# Side-chain substitutions in a minibinder against a bacterial nucleotidyltransferase domain

The starting design was a helical minibinder of 74 residues, directed at a bacterial polymerase beta nucleotidyltransferase domain-containing protein.

Target sequence: MTAISPKVCDRFGLKPHTISAIQRVFAKYPQVERAILYGSRAKGNYRPGSDIDLTLFGDNLSYADLCRIETEIDDLLLPYTLDLSLYAQIDNADLREHIQRVGLVFYPS

Starting binder sequence: NISEERRRRLFEEFLEQIKGDPLLRALFIARVEAHAANYLREFGDGPSEEQYIAMLRASLASAMRRVEELRAAQ

The binder sat against the target through its second and third helices. On helix 2, R31, H35, N38 and Y39 lay along the target's L76 to P79 segment, with H35 and N38 hydrogen bonding to its backbone. Further along, binder R41, E42 and F43 met the target around H17, P48 and Y80. From helix 3, S62 and R65 reached target D75.

All structures and binding changes described here were computed by a model, not measured. Each candidate was made from, and compared with, the best design up to that point, called the working design.

## 1. Y39Q + R41Y

With Y39Q + R41Y, predicted affinity fell. Binder Y39 had packed on target P79, whereas glutamine made no steady contact, and the new Y41 only grazed target K15 and H17, where arginine had rested on H17. The pose shifted and neighboring contacts rearranged. Aromatic rings pack well on proline, so losing Y39 may have mattered, but neither substitution was tested alone.

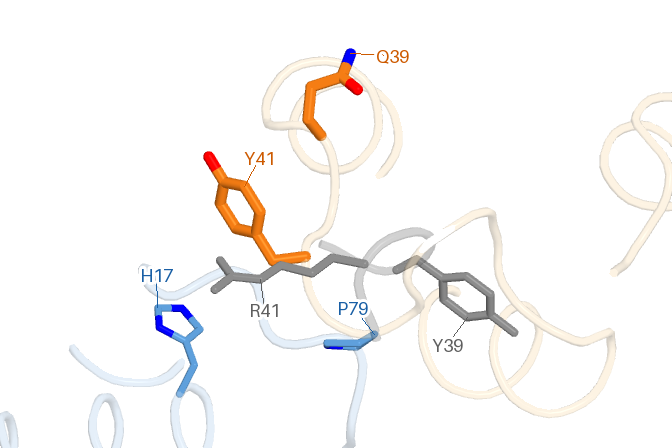
Y39Q + R41Y near target H17 and P79, with old side chains in gray, new ones in orange and target residues in blue. Each close-up shows one of several predicted models, with close polar atoms joined by dashes; the text counts only contacts that most of the models share.

## 2. Q51E

Q51E left predicted affinity essentially unchanged. Neither glutamine nor glutamate at this helix 3 position made steady contact with the target, so the added charge probably lay too far away to matter. The starting sequence remained the working design.

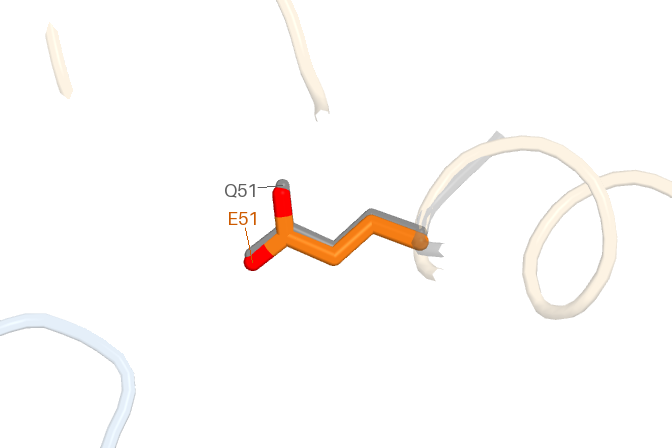
Q51E, with no target residue close enough to be drawn.

## 3. A61K

The A61K candidate was predicted to bind worse. Alanine on helix 3 had made no lasting contact, and lysine only brushed target D74, forming no salt bridge despite the opposite charges. Binder H35 also lost its hydrogen bond to the backbone of target L78, though these small changes did not clearly explain the decline.

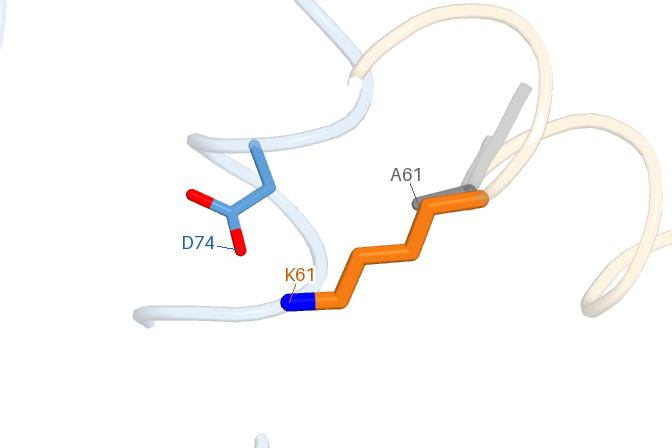
A61K beside target D74.

## 4. E42R

E42R was computed to be strongly unfavorable, and the model could no longer place the binder with confidence. Binder E42 had hydrogen bonded to target H17, T18 and Y80, and through a backbone bond to K15, while packing on P79 and Y80. Arginine is longer and donates hydrogen bonds where glutamate accepts them, so it probably could not serve the same partners.

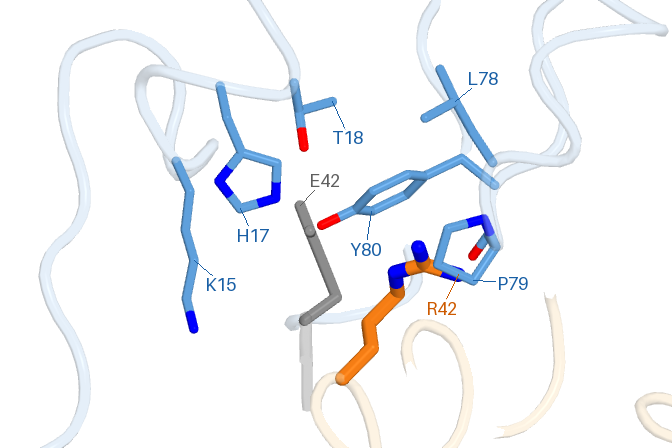
E42R laid onto the earlier design's pose, among target K15, H17, T18, P79 and Y80.

## 5. A26E + A34E

Predicted affinity rose with A26E + A34E, both on helix 2. Binder position 26 had no steady target contact before or after. At position 34, alanine had scarcely reached target L77, whereas glutamate packed on it, presumably through its methylene groups. That contact might have helped, as might the added negative charge, but the two substitutions could not be credited separately. Both were carried forward in the new working design.

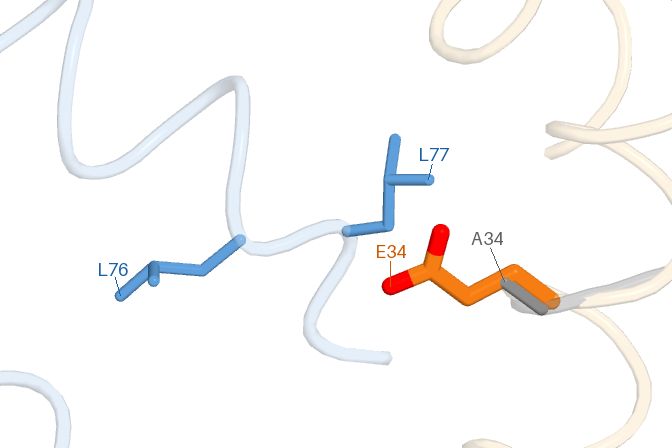
A34E next to target L76 and L77.

## 6. R41N + F43E

R41N + F43E sharply lowered predicted affinity and gave no reliable pose. In the working design, binder R41 only skimmed target K15 and H17, but F43 packed against P48, G49, P79 and Y80. A carboxylate is a poor match for such a surface of rings and backbone, making F43E the likelier cause, although it was not isolated.

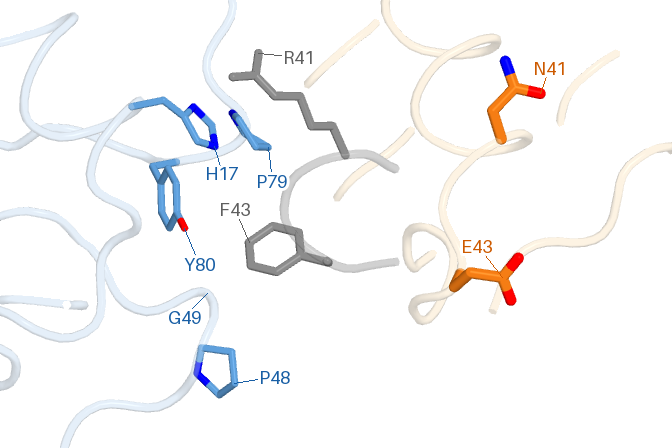
R41N + F43E laid onto the earlier design's pose, near target H17, P48, G49, P79 and Y80.

## 7. E34L + E42R

The E34L + E42R candidate was predicted to bind far worse, and its placement was uncertain. Leucine could in principle have replaced the packing of binder E34 on target L77. However, E42R had already been strongly unfavorable alone in the starting design, so the result said little about leucine at position 34.

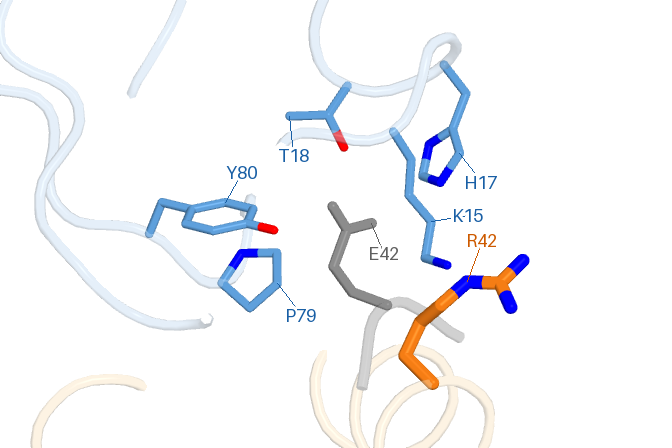
E42R laid onto the earlier design's pose, facing target K15, H17, T18, P79 and Y80.

## 8. R31W

Under R31W, predicted affinity fell steeply, and no dependable pose emerged. Binder R31 had packed on target L77, close to the acidic D74 and D75. Arginine combines a flexible aliphatic stem with a positive tip, which plausibly suited this mixed surface better than a rigid, uncharged indole.

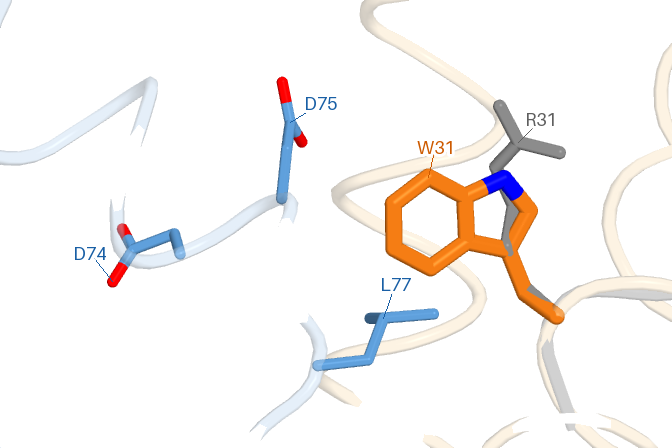
R31W laid onto the earlier design's pose, by target D74, D75 and L77.

## 9. R31T + E34W

R31T + E34W was computed to be highly unfavorable. Both new side chains still packed on target L77, as the old ones had, so the contacts did not explain the loss. The removal of arginine's charge and reach, or the bulk of tryptophan, could have been responsible.

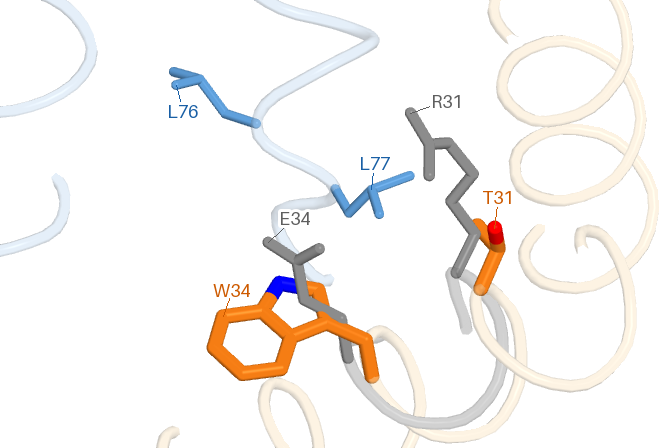
R31T + E34W against target L76 and L77.

## 10. E34D + E42V

E34D + E42V brought a large fall in predicted affinity, leaving the binding mode unresolved. Aspartate shortened the binder side chain that had rested on target L77, while valine removed the carboxylate that had bonded to target H17, T18 and Y80. The second loss seemed more serious chemically, but the pair could not establish this.

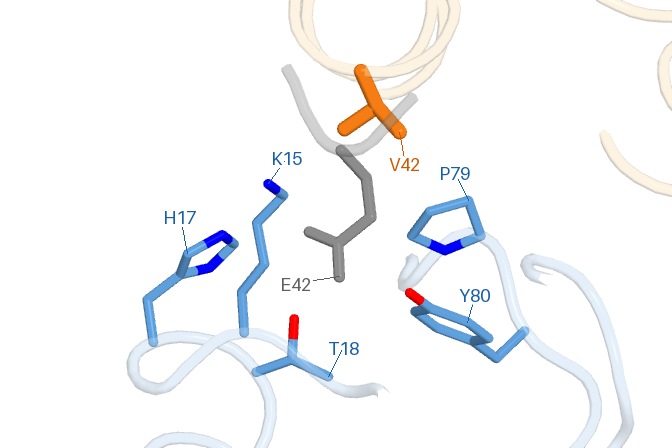
E42V laid onto the earlier design's pose, near target K15, H17, T18, P79 and Y80.

## 11. S62A

With S62A, the binder was predicted to bind worse. The serine on helix 3 had hydrogen bonded to target D75, whereas alanine made only glancing contact with D75 and L77. Because the two side chains differ by just a hydroxyl, the result suggested that this hydrogen bond contributed to the interface.

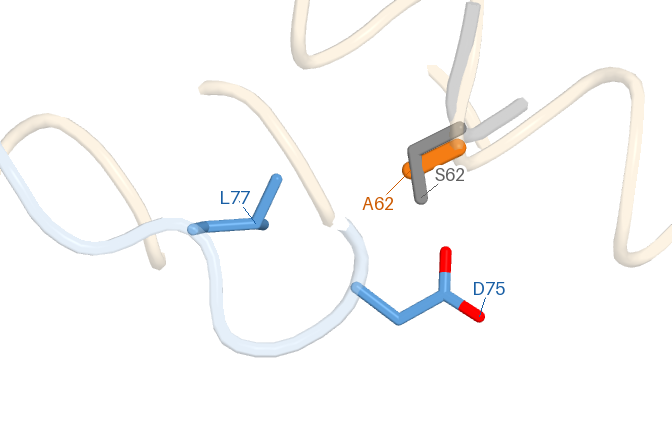
S62A beside target D75 and L77.

## 12. E42Y

Predicted affinity dropped sharply with E42Y, and the model settled on no trustworthy pose. Tyrosine can hydrogen bond, but its neutral hydroxyl sits at the end of a bulky ring. It probably could not reproduce the way the binder's compact carboxylate had engaged target H17, T18 and Y80 together.

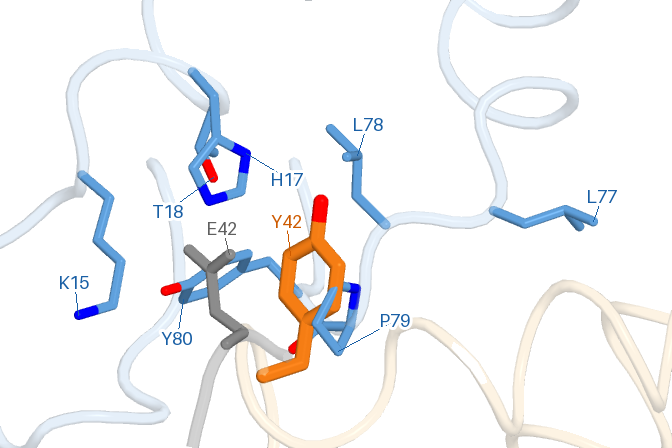
E42Y laid onto the earlier design's pose, among target K15, H17, T18, P79 and Y80.

## 13. E34K + E42Q

The combination E34K + E42Q was predicted to bind much worse and could not be positioned confidently. Glutamine preserves the shape of binder E42 but removes its charge and turns an acceptor into a donor. This hinted that the target's H17, T18 and Y80 site preferred a true carboxylate, although the simultaneous charge reversal beside target L77 may also have contributed.

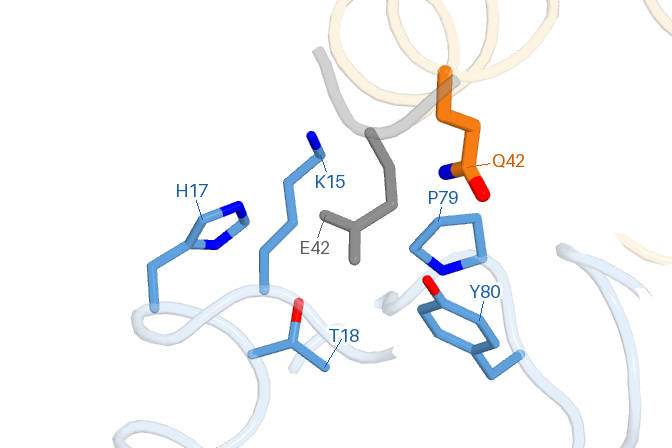
E42Q laid onto the earlier design's pose, close to target K15, H17, T18, P79 and Y80.

## 14. N38M + S62K

N38M + S62K was computed to be very unfavorable, with no credible pose. Binder N38 had hydrogen bonded to the backbone of target L77, which a methionine side chain is ill equipped to do. Lysine could complement target D75, but may have been too long for the space serine occupied. Either substitution could have caused the loss.

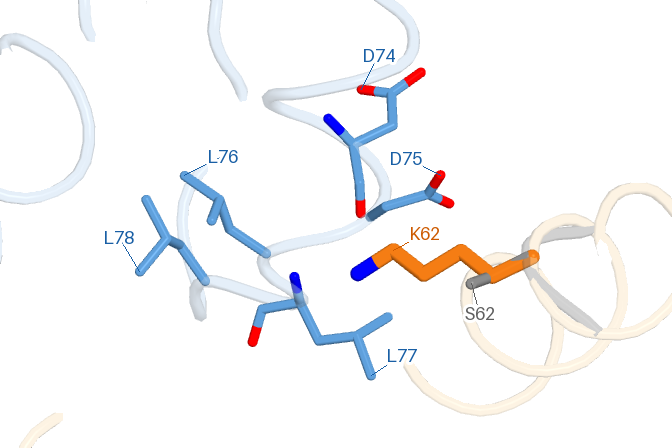
S62K laid onto the earlier design's pose, alongside target D74 to L78.

## 15. E34Y + R65M

For E34Y + R65M, predicted affinity fell far below that of the working design, and the pose was doubtful. Binder R65 had packed on target T71 and formed a salt bridge with D75, and methionine could mimic only the packing. A large ring beside target L77 may have carried a cost of its own.

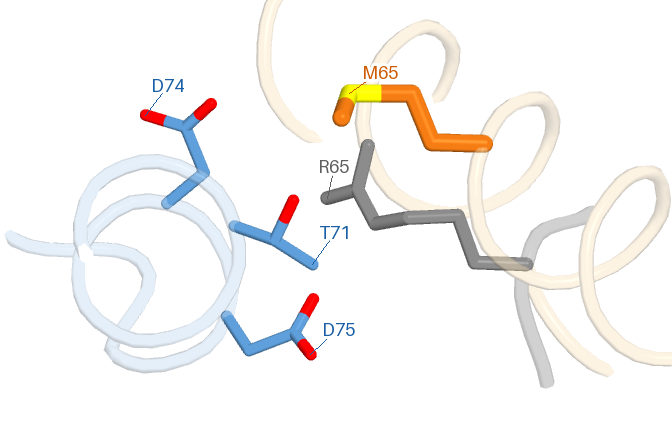
R65M near target T71, D74 and D75.

## 16. E34I

The E34I candidate was predicted to bind about as well as the working design. Isoleucine packed on target L77 as glutamate had, and binder N38 gained a hydrogen bond to the backbone of target L76. A negative charge at position 34 therefore appeared dispensable. With no clear gain, glutamate was retained.

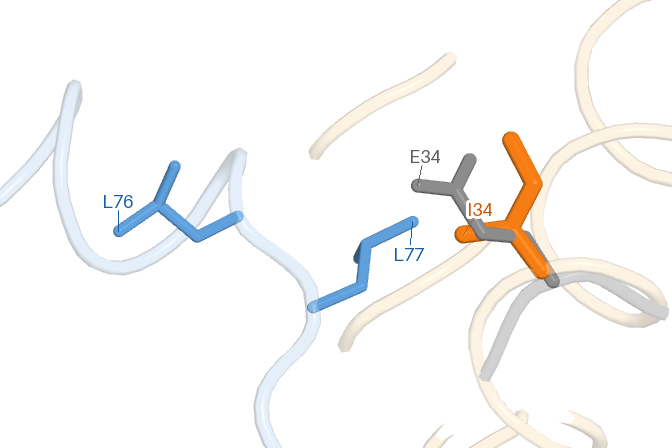
E34I against target L76 and L77.

## 17. R31I + R65N

R31I + R65N greatly reduced predicted affinity. Isoleucine preserved the binder's packing on target L77, but the short asparagine lost the salt bridge to target D75 and hardly reached T71. Both substitutions removed a positive charge near the target's acidic helix, a plausible cost that could not be divided between them.

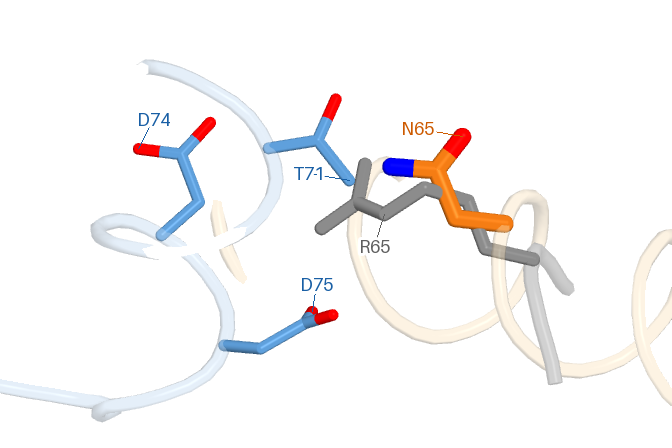
R65N facing target T71, D74 and D75.

## 18. H35Y

H35Y was computed to be favorable. Histidine on binder helix 2 had packed on target L77 and hydrogen bonded to the backbone of L78. Tyrosine gave up that bond but packed on both L77 and P79, suggesting that broader coverage of this nonpolar loop outweighed the polar contact. The substitution was carried forward.

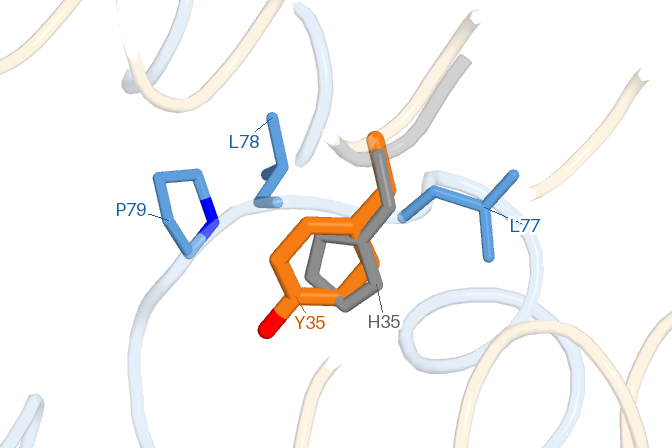
H35Y over target L77, L78 and P79.

## The final design and what the target favored

The best design overall carried A26E + A34E + H35Y. It was predicted to bind better than the starting design, and its interface was modelled with confidence.

Final binder sequence: NISEERRRRLFEEFLEQIKGDPLLRELFIARVEEYAANYLREFGDGPSEEQYIAMLRASLASAMRRVEELRAAQ

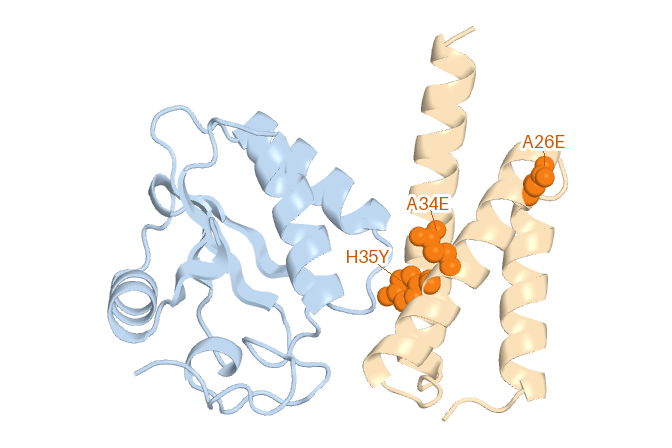
The final complex, with the target in pale blue, the binder in pale orange and the side chains that differ from the start as orange spheres.

The predictions favored a binder that covered the target's L77 to Y80 loop and supplied polar partners on either side. Along the loop, the favored arrangement placed binder Y35 over L77 and P79, Y39 on P79, and F43 against P48, G49, P79 and Y80, with the N38 amide bonded to the L77 backbone. The evidence was direct for Y35, but came only from paired substitutions for N38, Y39 and F43. Binder position 34 accepted either glutamate or isoleucine against target L77.

On one side, target H17, T18 and Y80 appeared to call for glutamate at binder position 42, since every candidate lacking it was predicted to bind far worse. On the other, target D75 was best served by the small hydroxyl of binder S62 and, on less direct evidence, the long cationic side chain of R65. Arginine was also favored at binder position 31, even over candidates that preserved its contact with target L77.

The predictions thus argued against replacing binder E42, removing the arginines at 31 and 65 or the hydroxyl at 62, exchanging the aromatic rings at 39 and 43 for polar groups, and adding lysine at 61.